The target is an AMP-dependent synthetase/ligase domain-containing protein from Mycobacteriaceae.

Target sequence: MTGLLARPTSKASIGSVFQDRAGRFGDRVFVKFGEQQLTYREANAIANRYAAVLAARGVGPGDVVGIMLRNSPNTVLAMLAVVKCGAVAGMLNYHQWGEVLAHSLGLLDAKLLLTESDLVSAISESGGPAGEVLTVDDLERFAATAPAHNPASAAAVRAKDTAFYIFTSGTTGFPKPA

Starting minibinder: QHKFLYIYFEEVEDFGVVDPRIDFQELAVYLFKGILYEFLKEYRGKLSSEELKIIEENLKRMKKLAKEFEKRRRKR

Co-folded model of the target and the binder:
Amino acid sequence: MTGLLARPTSKASIGSVFQDRAGRFGDRVFVKFGEQQLTYREANAIANRYAAVLAARGVGPGDVVGIMLRNSPNTVLAMLAVVKCGAVAGMLNYHQWGEVLAHSLGLLDAKLLLTESDLVSAISESGGPAGEVLTVDDLERFAATAPAHNPASAAAVRAKDTAFYIFTSGTTGFPKPA
Amino acid sequence: QHKFLYIYFEEVEDFGVVDPRIDFQELAVYLFKGILYEFLKEYRGKLSSEELKIIEENLKRMKKLAKEFEKRRRKR
Repeated sequence: MTGLLARPTSKASIGSVFQDRAGRFGDRVFVKFGEQQLTYREANAIANRYAAVLAARGVGPGDVVGIMLRNSPNTVLAMLAVVKCGAVAGMLNYHQWGEVLAHSLGLLDAKLLLTESDLVSAISESGGPAGEVLTVDDLERFAATAPAHNPASAAAVRAKDTAFYIFTSGTTGFPKPA
Repeated sequence: QHKFLYIYFEEVEDFGVVDPRIDFQELAVYLFKGILYEFLKEYRGKLSSEELKIIEENLKRMKKLAKEFEKRRRKR
């Protein structure tokens, strides 16, 4: 598992840089996906709501949140929300199942796992340690009544904090960290 | 039937274009690379030489990972 370093200065982190951009360039498009688009302001507000939901479930500095999601705007927003909580986004392969998935989950040791509704059974059947499992649909539902303001935790991220874990897998066998 | 996920960073129009053939792990690499690039543009004059070296090494590592992912995609 390769740790990707988010190494801001004492005054900046990935979350705080994005928040600054959203304040300064809020009307500019940040994400496009088919007919969907989100401006920086819209993406920041949604990520803040997602971060509030995660924080209410105990996610904070030192925690790993697993992300087992397909390519979509929600994946980008979830990654931002996790780093805004001061936590680490652990990226999982949504094609994995069985022993391979269990191994990946064991390496992450996630507090909470964000996934798709149709992938929940693969996670439970793997037997791996997933923490609390939350679907992106649940996240959206809970976020509808969550605050959109920037969380204080985003400004508290330290220069040494890791923002992401990714797996480098070959074309065969178990995935391995790089 | 692939939908392209486009991610736009403030000063680079096509930086975050995500090919639908991209592994979700590549999405994390592109997002992080884009944010670090914007970080450097914002803070280059405000960083020590040591801080700059660390960030530039991370960007170099990210470029290497992106090339590795591209190679795997071409083999698929």

Every structure here is computed, and every outcome comes from comparing predictions, not measurements.

## Design 1: position 48

We begin by changing the binder's S to E at position 48, and predicted binding is unchanged. This loop serine has no lasting contact with the target, and glutamate only grazes the target's R7 and T9. An opposite charge is nearby, but no salt bridge forms. The starting sequence remains our working design.

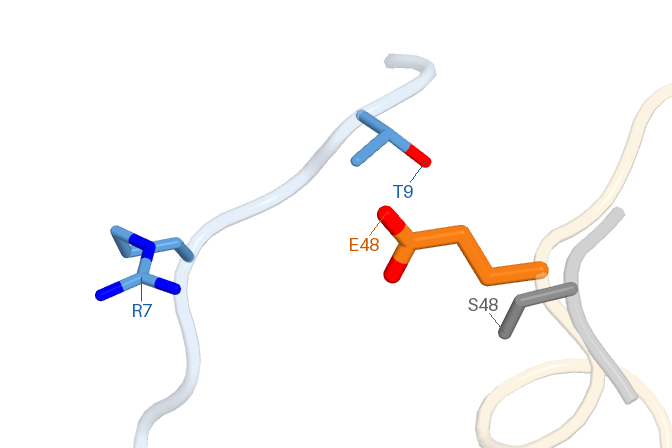
S to E at position 48, with the old side chain gray, the new one orange, and target R7 and T9 blue. Throughout, dashed lines are the polar contacts of just the one model drawn; some don't hold up in repeat predictions, and the text doesn't count them.

## Design 2: positions 9 and 25

Next come F to W at position 9 and Q to K at position 25. Computed binding goes down. Beforehand, binder F9 only brushes the target from the first strand, while Q25, in the first helix, lies against target F167 and hydrogen-bonds to its backbone. Lysine may forfeit that bond, or tryptophan may be too bulky, but the variant cannot be placed reliably enough to tell. We keep neither.

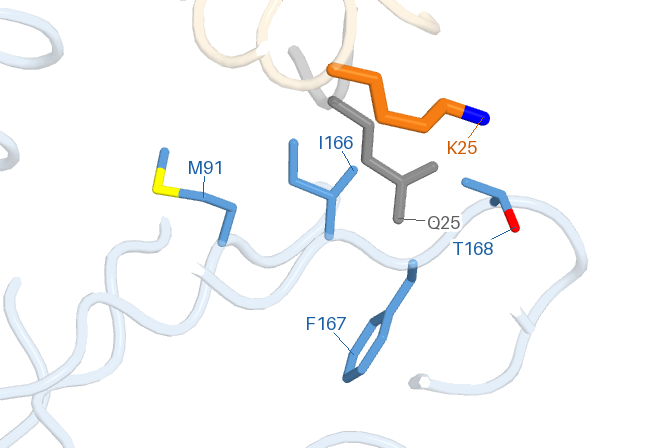
Q to K at position 25, with target M91, I166, F167 and T168.

## Design 3: positions 6 and 38

With Y to N at position 6 and E to A at position 38, predicted binding holds level. Strand position 6 stops leaning on target K32 but keeps their backbone hydrogen bond, which needs no particular side chain. In the first helix, alanine still touches target R21, though the salt bridge is gone. Both original side chains look dispensable, but the working design stays as it is.

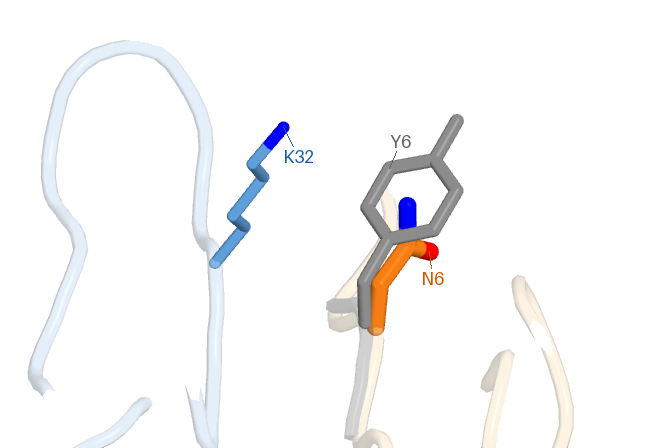
Y to N at position 6, beside target K32.

## Design 4: positions 7, 47 and 72

Now take I to Y at position 7, L to V at position 47 and R to F at position 72. Predicted binding is reduced, and the binder's placement becomes uncertain. Of the original residues, only I7 sits firmly on the target, against its F30. Crowding at that strand position is plausible, though we cannot separate the changes. All are dropped.

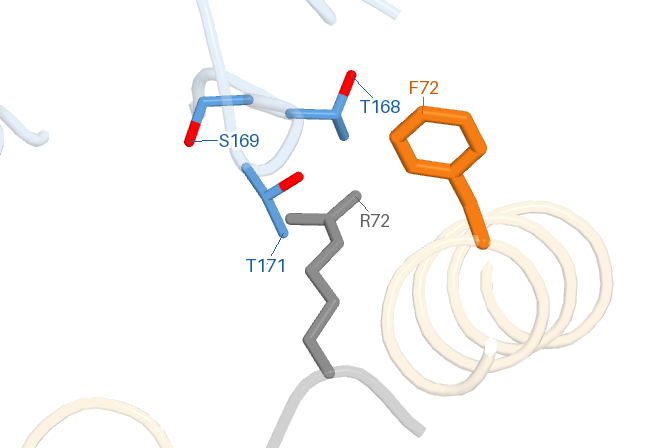
R to F at position 72, overlaid on the earlier pose near target T168, S169 and T171.

## Design 5: position 24

What about F to P at position 24? Computed binding goes up. Phenylalanine covers the target from M91 through Y94, whereas proline reaches only N93 and Y94, so broader packing is not the explanation. Notice that we are at the start of the first helix, where proline fits well. It may steady the preceding loop, where binder P20 gains a backbone hydrogen bond to target N71. This becomes the working design.

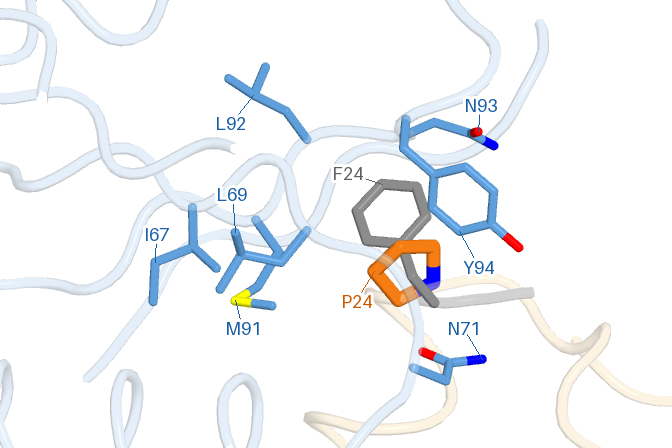
F to P at position 24, with target N71 and M91 through Y94.

## Design 6: positions 11 and 23

Changing E to W at position 11 and D to A at position 23 reduces predicted binding. Both sit in loops. Binder E11 forms a salt bridge with target R21, which tryptophan hardly reaches, while position 23 makes only glancing contact either way. The lost charge pair is the likelier cause, and we keep the original residues.

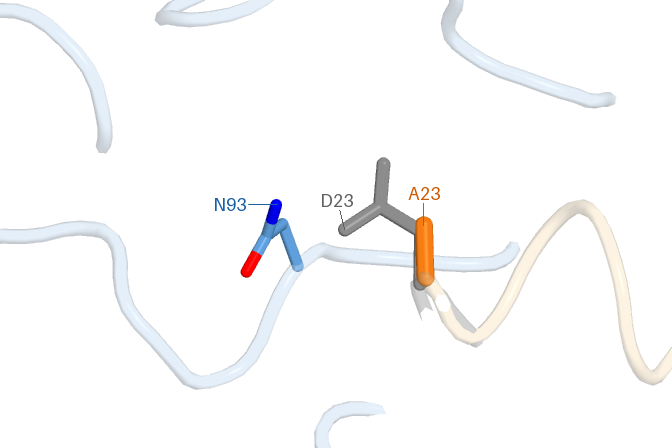
D to A at position 23, near target N93.

## Design 7: positions 27 and 32

Here we have L to V at position 27 and F to N at position 32, and computed binding falls. Both face the target from the first helix. The shorter valine loses target V76, and the polar asparagine loses target I14. This greasy surface probably needs larger nonpolar side chains to cover it, so the pair is set aside.

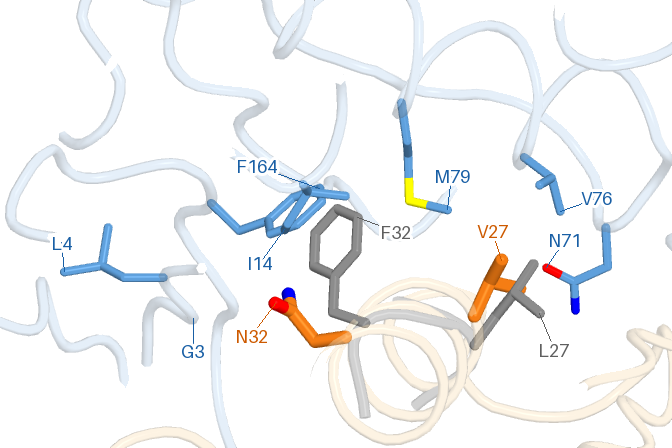
L to V at position 27 and F to N at position 32, with target I14, V76, M79 and F164.

## Design 8: positions 8, 29 and 31

This design combines Y to R at position 8, V to Y at position 29 and L to N at position 31. Predicted binding is greatly reduced, leaving no trustworthy arrangement to inspect. In the working design, Y8 pairs with the backbone of target F30 and rests on target V29, F30 and K32. Binder L31 covers target V76 and M79, while binder V29 is peripheral. The changes may disrupt strand and helix together, and none is kept.

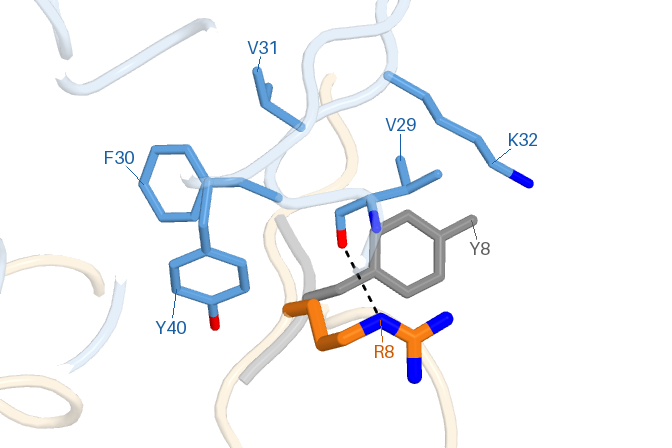
Y to R at position 8, with target V29 through K32 and Y40.

## Design 9: positions 10, 35 and 51

We change E to V at position 10, I to L at position 35 and E to D at position 51. Predicted binding is improved. Loop position 10 trades a salt bridge with target R28 for contact with the target's F25 and Y40, whose rings may prefer a nonpolar neighbor. Binder L35 keeps target I14 but loses V17, and binder D51 leaves target T9 to skim A159. Valine is a tempting explanation, though it is not tested alone. All three carry forward.

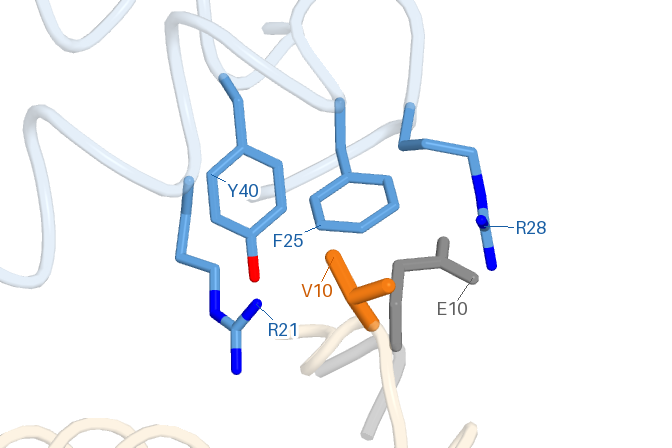
E to V at position 10, among target R21, F25, R28 and Y40.

## Design 10: position 4

After F to S at position 4, computed binding stays about the same. Either loop residue merely brushes target K32, F33 and G34, so the ring apparently contributes little. The working design keeps its phenylalanine.

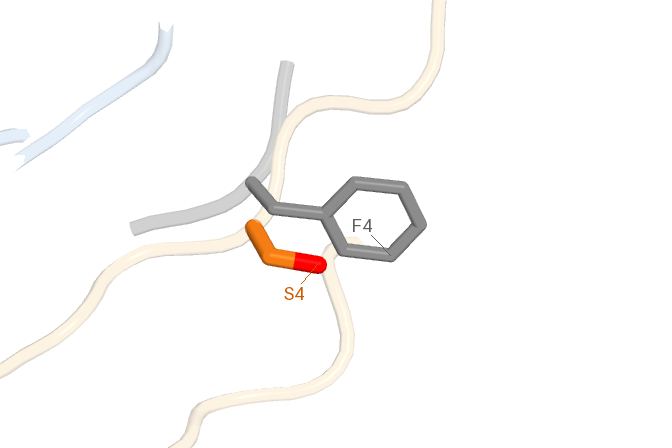
F to S at position 4, with no target residue close enough to draw.

## Design 11: positions 38 and 42

Consider E to L at position 38 with E to D at position 42. Computed binding rises. In the first helix, leucine lies against target R21 in place of a salt bridge; remember that arginine has a hydrocarbon stem. Aspartate keeps the bridges to target R21 and R24 without the close approach to the target's negative D20. Since alanine at position 38 accompanies no gain in design 3, leucine's larger surface, eased repulsion, or both may help. We adopt the pair.

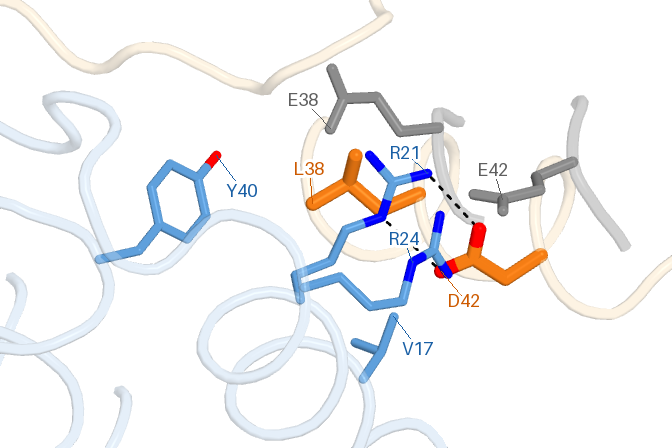
E to L at position 38 and E to D at position 42, with target V17, R21 and R24.

## Design 12: positions 9, 31 and 43

Now we try F to Y at position 9, L to Q at position 31 and Y to D at position 43. Computed binding drops sharply, and no dependable complex emerges. Binder F9 makes little contact beforehand, but L31 nestles against target V76, M79 and L80, and again a polar replacement accompanies a large loss. Binder Y43 hydrogen-bonds to target D20, which aspartate could repel. Either explanation is possible, and we discard the set.

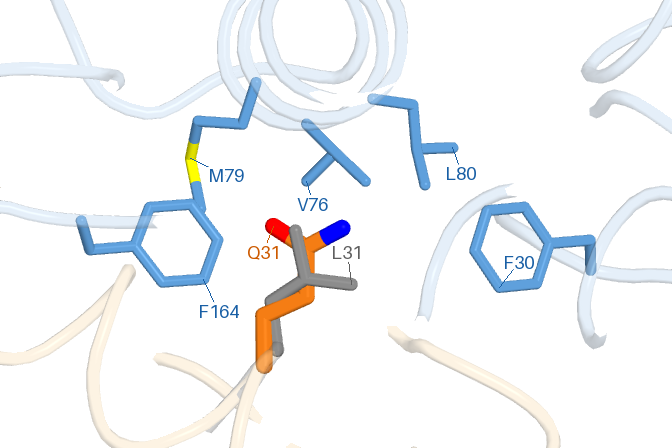
L to Q at position 31, with target V76, M79 and L80.

## Design 13: position 55

A change of I to F at position 55 leaves predicted binding unchanged. From the second helix, both side chains meet target A159, so the extra bulk finds no new partner. Isoleucine stays.

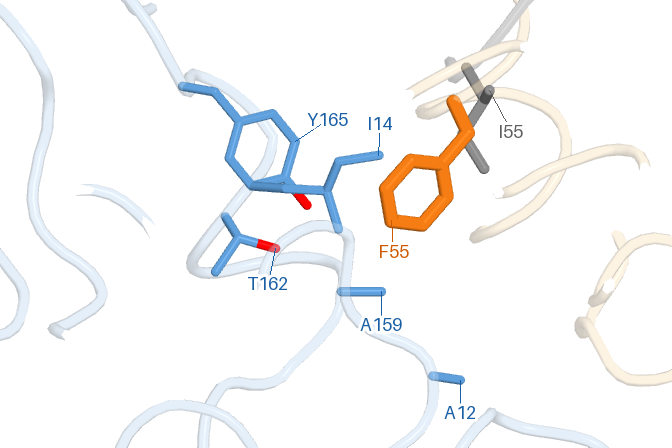
I to F at position 55, near target A159, T162 and Y165.

## Design 14: positions 24, 39 and 43

Together, P to N at position 24, F to L at position 39 and Y to F at position 43 make no clear difference to predicted binding. Asparagine hydrogen-bonds to the target backbone at I67, L69 and L92. Meanwhile, leucine loses target I14 and A159, and phenylalanine gives up hydrogen bonds to target K11 and D20. Gains and losses may cancel, and the working design stands.

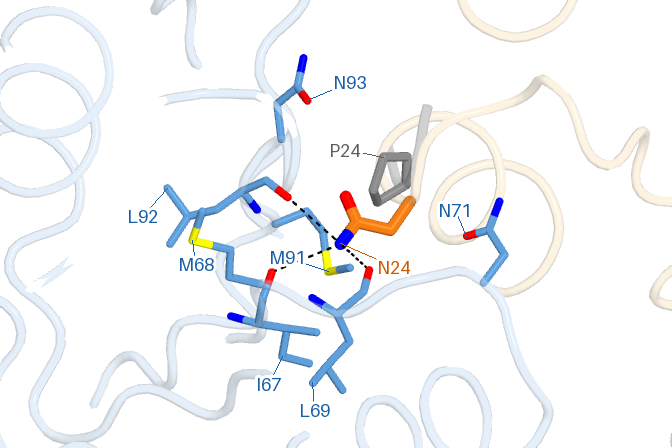
P to N at position 24, with target I67, L69, M91 and L92.

## Design 15: positions 22, 23 and 62

We make I to D at position 22, D to N at position 23 and M to Y at position 62. Predicted binding is improved. In the loop, position 22 keeps its backbone hydrogen bond to target N71, and position 23 swaps a hydrogen bond to target N93 for packing. In the second helix, tyrosine reaches target F164 and F174, where methionine has no consistent partner. That aromatic contact may explain the gain, although the loop changes could contribute. We keep all three.

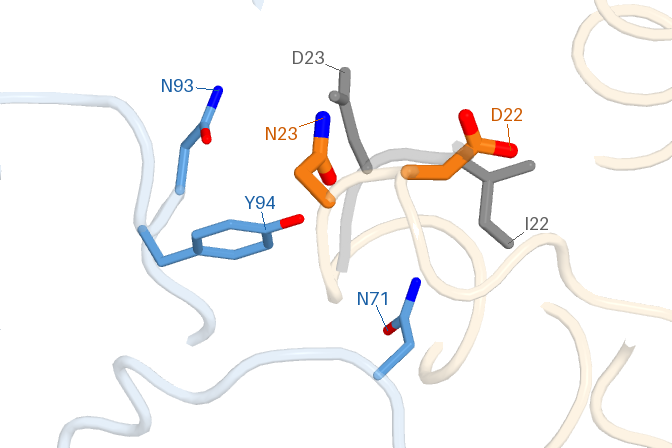
I to D at position 22 and D to N at position 23, with target N71, N93 and Y94.

## What this target wants

Design 15 is the best overall, with predicted binding greatly improved over the start.

Final sequence: QHKFLYIYFVEVEDFGVVDPRDNPQELAVYLFKGLLYLFLKDYRGKLSSEDLKIIEENLKRYKKLAKEFEKRRRKR

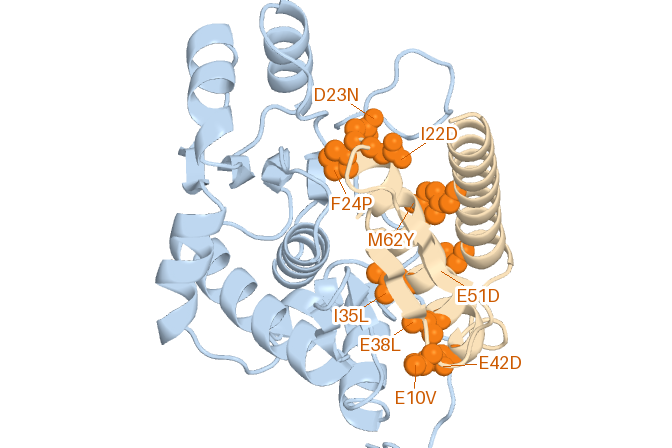
The final complex, with the target pale blue, the binder pale orange, and side chains that differ from the start as orange spheres.

The predictions favor a binder strand whose positions 6 and 8 pair with the target backbone at K32 and F30. Alongside it, they favor a large nonpolar helix face, with binder L27, L31, F32 and L35 covering the patch around target I14, V76, M79 and F164.

Around that core, the preferred binder has proline at position 24, nonpolar side chains at 10 and 38, acids at 11 and 42 near target R21 and R24, and an aromatic ring at 62. Of these choices, only the proline is tested alone. Changes at positions 4, 48 and 55 make little difference.

As far as grouped changes can tell us, the things to avoid are shrinking the helix face or making it polar, especially at position 31, disturbing binder I7, Y8 or Q25, removing the acid at 11, and adding one at 43 beside target D20.